# Mutational analysis of a minibinder against an *Emiliania huxleyi* U-box protein

The binder covered a largely loop-built surface of a U-box domain-containing protein from *Emiliania huxleyi*. A methionine and two phenylalanines formed a hydrophobic patch there, bordered by polar and charged residues. All structures and binding effects described here are computed predictions, not experimental findings.

Target sequence: MAVAKRPPSVEEEEPPADFVCPITTEVMSDPVMAADGQSYERMAIERWLATKSTSPLTGEELEFTRLFPNHTLRRVIRQWQETARS

Starting 68-residue minibinder: NPNTPEGRQKARDIRYLRILIRILQRIIRRDIRLARIAGGRLRRALIARIKRYLIFIAELREHIRELQ

Co-folded model of the target and the binder:
Amino acid sequence: MAVAKRPPSVEEEEPPADFVCPITTEVMSDPVMAADGQSYERMAIERWLATKSTSPLTGEELEFTRLFPNHTLRRVIRQWQETARS
Amino acid sequence: NPNTPEGRQKARDIRYLRILIRILQRIIRRDIRLARIAGGRLRRALIARIKRYLIFIAELREHIRELQ
């Protein structure tokens, strides 16, 4: 009877919810903050805003569509990814 | 010069950054209230987010100073 090797658990590398883009459902690589106070993957929210001016989360109109890079979140995500890779 | 395209964009960005700071401050206040009654993993996640948002607010304030 062979002892099955268990692959590395994805649970140990499961991202915190705050690192995941609400639009793509994937970990953000270039997080930007919109006027709703939520961070999104830049490409995804830019595509959304090309035809809409509402929050993807609430459906409410955004006061502005200018996006600001979230450098703090990007740094924390990258640090988490490097720890998970070690 | 505030009457150039560059000056007008700076003024808009300052306005947007101030609005965003107010939004983040409201979210932080909510997260603090939730953390008071949360325990374990949820409490730790809320505290981590509060810290990130406070740091990000400081970055936004620095950005405003650079535009002025």

The binder's first helix lay across target Met33, Phe64 and Phe68, while its second reached target Asp18, Thr72 and Val76. Each mutant was made from, and compared with, the best design so far.

## 1. Tyr16→Gly

Binder Tyr16, in helix 1, rested against target Phe64, Arg66 and Phe68. The predicted outcome of replacing it with glycine was a steep decline in binding. No reliable complex emerged, probably because glycine offers no side chain for packing and destabilizes helices.

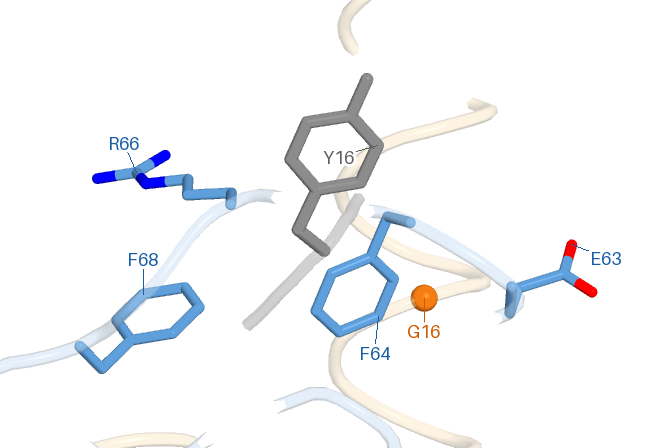
Tyr16→Gly near target Phe64, Arg66 and Phe68, with the old side chain gray, the new one orange and target residues blue. Only one of the repeated predictions is pictured each time, with dashes for its possible hydrogen bonds; a bond that most other predictions lack is treated as absent in the text.

## 2. Ile19→Asn and Tyr53→Ile

Binder Ile19 contacted target Phe64, and binder Tyr53 grazed target Gly37. Computed binding was greatly weakened relative to the starting design. The binder could not be placed with confidence. Polar asparagine may suit a phenylalanine neighbor poorly, although neither mutation was tested alone.

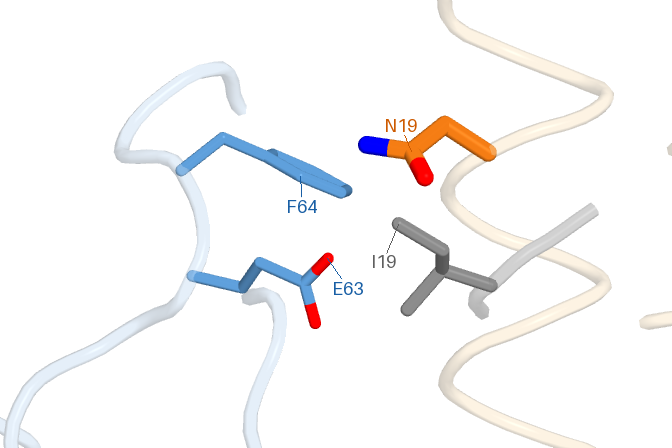
Ile19→Asn beside target Glu63 and Phe64.

## 3. Leu24→Ser and Arg52→Tyr

Binder Leu24 covered target Met33 and Gly37, while binder Arg52 formed a salt bridge with target Asp18 and touched Val76. For this pair, predicted binding was sharply down. The binding geometry was uncertain, and lost hydrophobic cover, lost charge pairing or tyrosine's bulk could each have contributed.

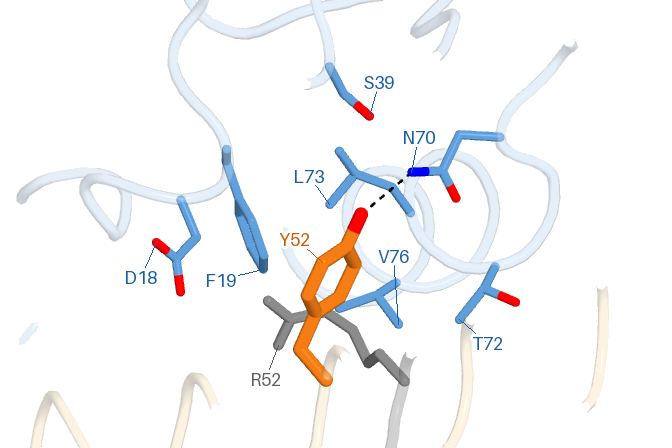
Arg52→Tyr among target Asp18, Thr72, Leu73 and Val76.

## 4. Tyr16→Ala and Arg52→Phe

These mutations replaced the binder's ring against target Phe64, Arg66 and Phe68 and its charge beside target Asp18. With both in place, the binder was expected to bind less well. Alanine still reached the two phenylalanines but not Arg66, and binder Phe52 met target Thr72 and Leu73. Binder Glu59 also lost its salt bridge to target Arg75. Reduced packing and charge pairing may both have mattered.

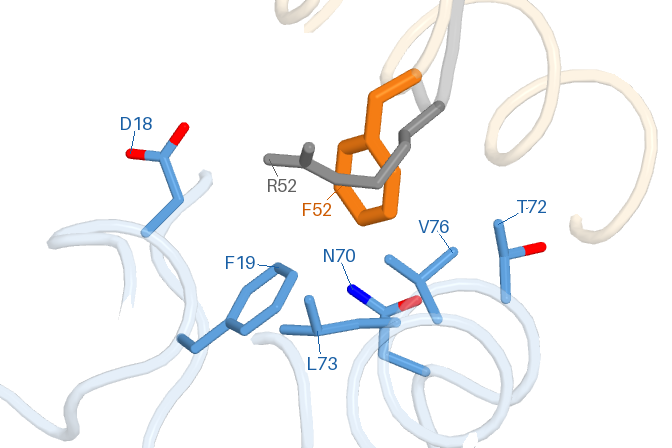
Arg52→Phe near target Asp18, Thr72 and Leu73.

## 5. Leu60→Phe

Binder Leu60, in helix 2, had no consistent contact with the target. Incorporating phenylalanine was predicted to boost affinity greatly, and this mutant became the best design so far. The ring reached target Met33, whose flexible, sulfur-containing side chain suits aromatic partners. That contact apparently outweighed the loss of salt bridges from binder Arg49 and Glu59 to target Asp18 and Arg75, respectively.

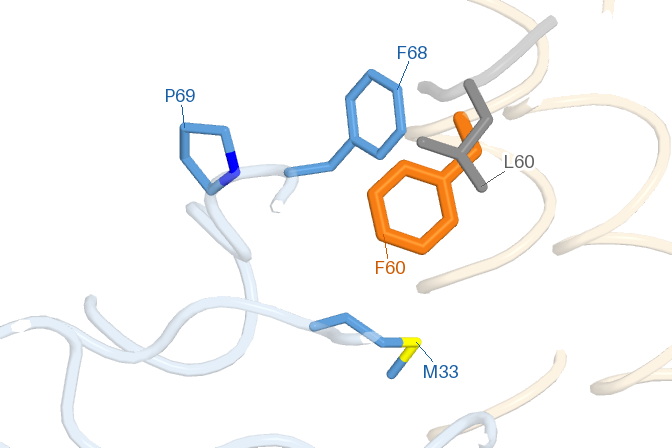
Leu60→Phe with target Met33, Phe68 and Pro69.

## 6. Tyr16→Arg and Leu17→Phe

Binder Tyr16 and Leu17 both leaned on target Phe68, with the tyrosine also meeting Phe64 and Arg66. The double mutant was modelled as binding far less tightly than the best design so far. No dependable arrangement was found. Repulsion from target Arg66 and crowding at Phe68 were both possible causes.

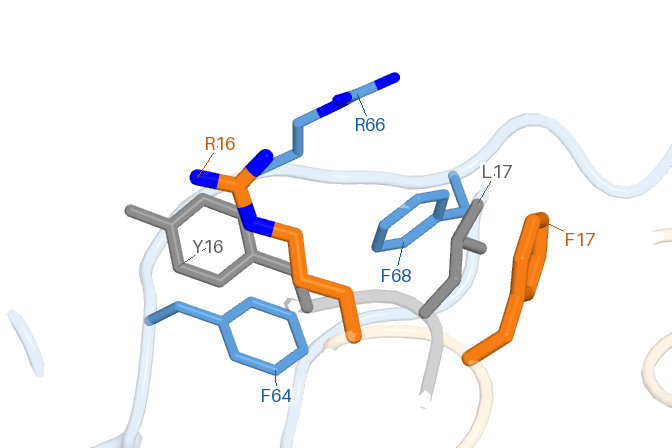
Tyr16→Arg and Leu17→Phe facing target Phe64, Arg66 and Phe68.

## 7. Tyr16→Phe

This mutation removed only the hydroxyl from the binder ring lying against target Phe64, Arg66 and Phe68. The computed result was a decline in binding. The ring kept those neighbors, but binder Glu59 lost its packing and backbone hydrogen bond with target His71. The local contacts did not explain the preference for tyrosine.

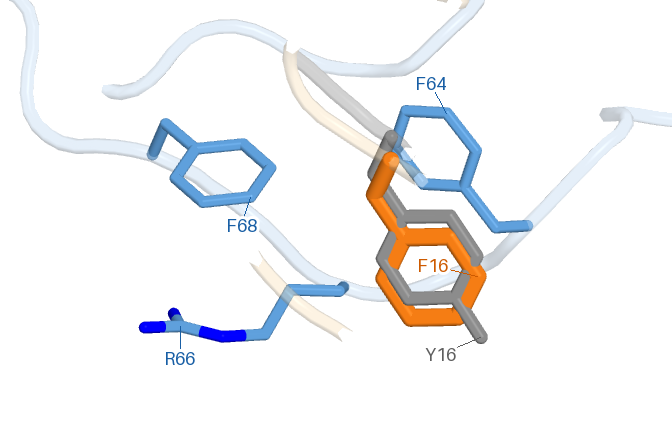
Tyr16→Phe against target Phe64, Arg66 and Phe68.

## 8. Leu20→Trp

Binder Leu20 sat against target Met33. With tryptophan there, predicted binding was much weaker than for the best design so far. No credible complex formed, suggesting that this central position lacked room for an indole ring.

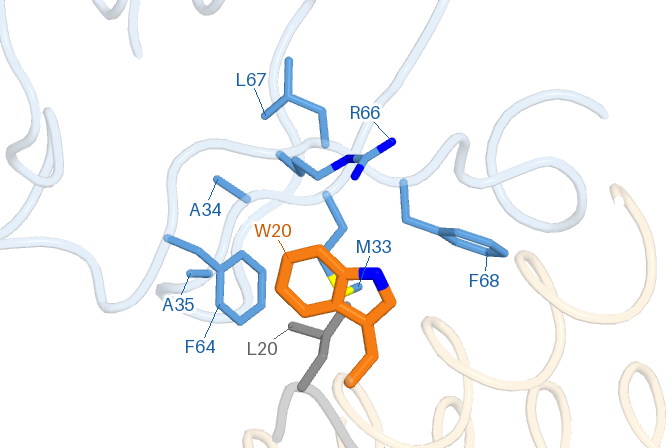
Leu20→Trp amid target Met33, Ala35, Phe64 and Phe68.

## 9. Leu17→Tyr

Binder Leu17 contacted target Phe68. For the tyrosine mutant, modelled binding was down steeply, and the binder's placement was uncertain. Together with mutant 6, this suggested that aromatic rings were too bulky here.

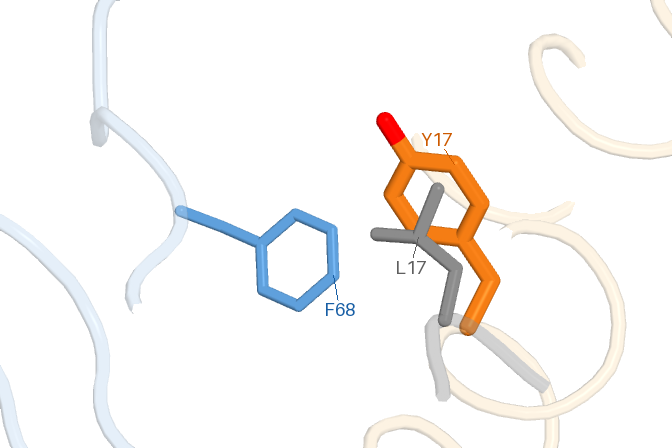
Leu17→Tyr next to target Phe68.

## 10. Ile23→Ala and Ile27→Arg

Binder Ile23 skimmed target Ala35, Asp36, Gly37 and Glu63, and binder Ile27 rested on target Gly37. With both mutations in place, the binder was expected to bind about equally well, and neither was kept. The arginine hydrogen-bonded to target Gln38 and the backbone of Asp36 and Gly37. However, binder Leu24 and Tyr53 lost their contacts with that glycine, so gains and losses may have cancelled.

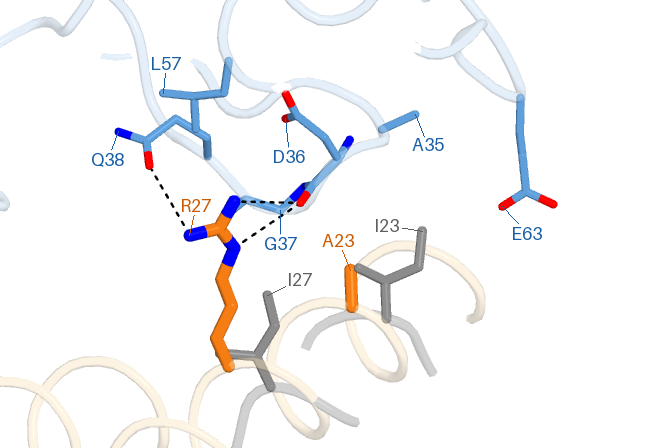
Ile23→Ala and Ile27→Arg along target Ala35, Asp36, Gly37 and Gln38.

## 11. Arg52→Ile and Phe56→Thr

Binder Arg52 paired with target Asp18, while binder Phe56 contacted target Met33, Asn70, Thr72 and Leu73. Incorporating both mutations was predicted to raise affinity, and they were carried forward with Leu60→Phe. Isoleucine settled against target Val76, whereas threonine only brushed the surface. Binder Leu20 gained contacts with target Ala35, Phe64 and Phe68. Smaller side chains on helix 2 may have let helix 1 seat better, but neither mutation could be credited individually.

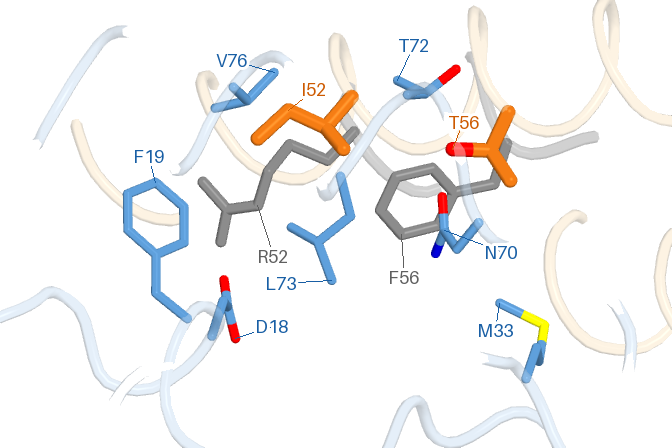
Arg52→Ile and Phe56→Thr near target Asp18, Met33, Asn70, Thr72 and Val76.

## 12. Arg49→Glu and Phe60→Gln

In the best design so far, binder Arg49 formed a salt bridge with target Asp18, and binder Phe60 covered target Met33. The mutant complex was computed to be far less tightly bound. Glutamate put a negative charge beside the aspartate. Glutamine still touched the methionine, but binder Leu20 lost its newly gained contacts. Repulsion and poorer hydrophobic packing were both plausible causes.

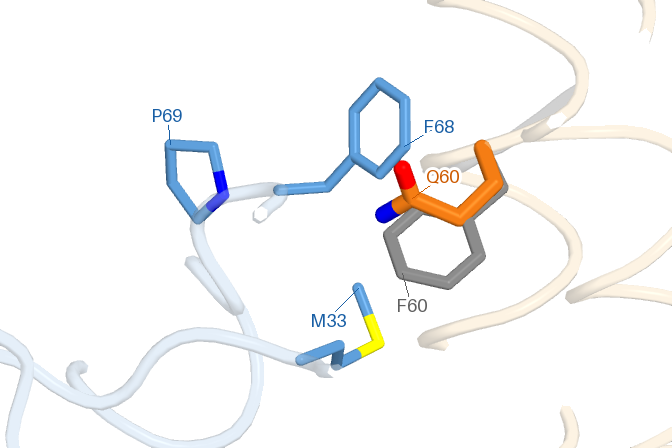
Phe60→Gln with target Met33, Phe68 and Pro69.

## 13. Ile55→Val

Binder Ile55 lay against target Thr72. The predicted outcome of shortening it was essentially no change in binding, so isoleucine stayed. Valine made the same contact, implying that the extra carbon added little.

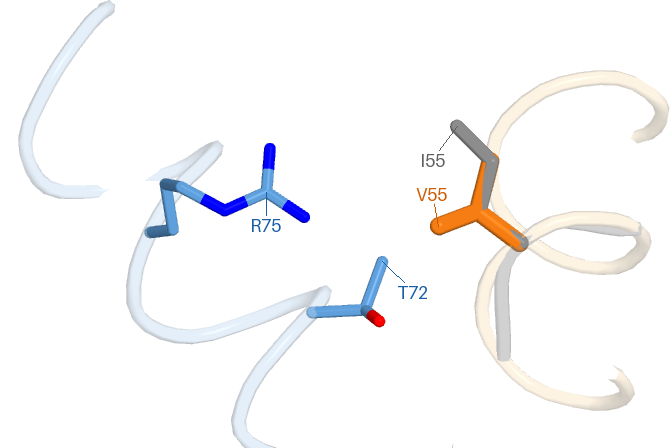
Ile55→Val beside target Thr72 and Arg75.

## 14. Leu17→Val

Binder Leu17 bordered target Phe68. With valine, computed binding was about unchanged relative to the best design so far, and leucine was retained. Valine still touched that ring, although binder His63 no longer did. The position apparently tolerated a smaller aliphatic group better than a larger aromatic one.

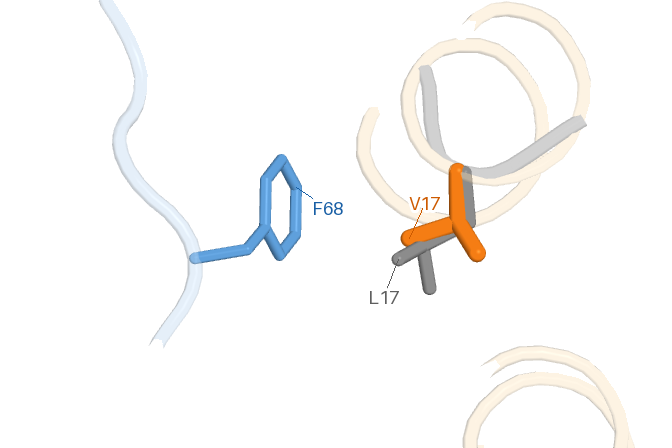
Leu17→Val next to target Phe68.

## 15. Gln9→Asp and Ile55→Thr

Binder Gln9 made glancing contact with target Arg66, and binder Ile55 met target Thr72. Predicted binding for this pair was roughly flat, and neither mutation was adopted. Aspartate had no lasting target contact, threonine preserved the contact with Thr72, and binder Arg12 came near the like-charged target Arg66. Both mutated positions seemed peripheral.

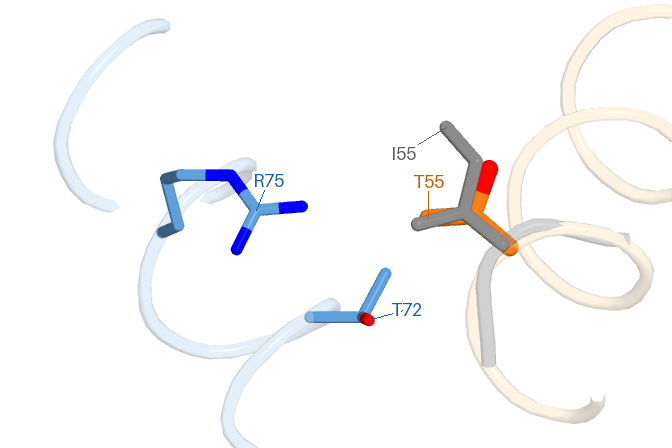
Ile55→Thr beside target Thr72 and Arg75.

## 16. Leu24→Val

Binder Leu24 touched target Met33. With valine in place, the binder was expected to bind much the same, so leucine remained. Valine still reached the methionine, which probably sufficed. New hydrogen bonds from binder Tyr53 to the target Gly37 backbone and from binder Thr56 to target Asn70 brought no evident net benefit.

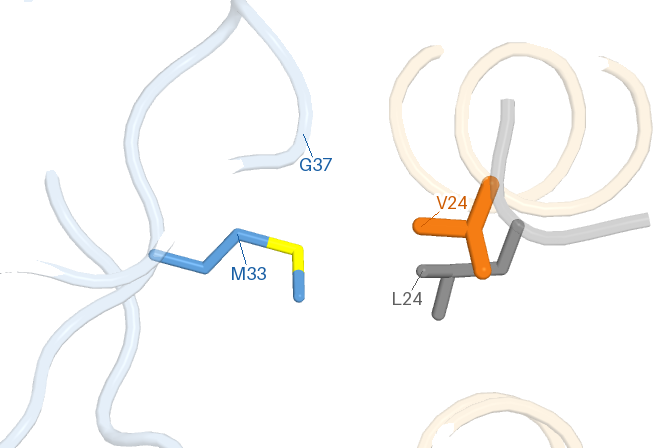
Leu24→Val near target Met33 and Gly37.

## Final design and target preferences

The best design overall was mutant 11, carrying Arg52→Ile, Phe56→Thr and Leu60→Phe. It was predicted to bind far better than the start, with a confidently modelled interface.

Final sequence: NPNTPEGRQKARDIRYLRILIRILQRIIRRDIRLARIAGGRLRRALIARIKIYLITIAEFREHIRELQ

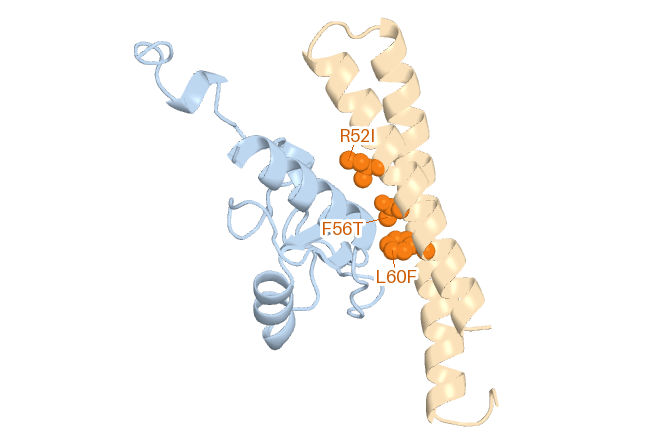
The whole final complex, with the target pale blue, the binder pale orange and side chains that differ from the start as orange spheres.

The predictions favored closely fitted hydrophobic cover over target Met33, Phe64 and Phe68. On the binder, this meant tyrosine at 16, phenylalanine at 60, leucine at 20, and leucine or valine at 17 and 24. Paired mutations also supported, less directly, a hydrophobic residue at 19, a positive charge at 49 facing target Asp18, and isoleucine at 52 together with threonine at 56. Binder positions 9, 23, 27 and 55 tolerated the changes tried.

The predictions disfavored every tested replacement of binder Tyr16, as well as bulky aromatics at 17 or 20. Polar residues at 19, 24 or 60 and a negative charge at 49 also appeared best avoided, although each was tested only alongside another mutation.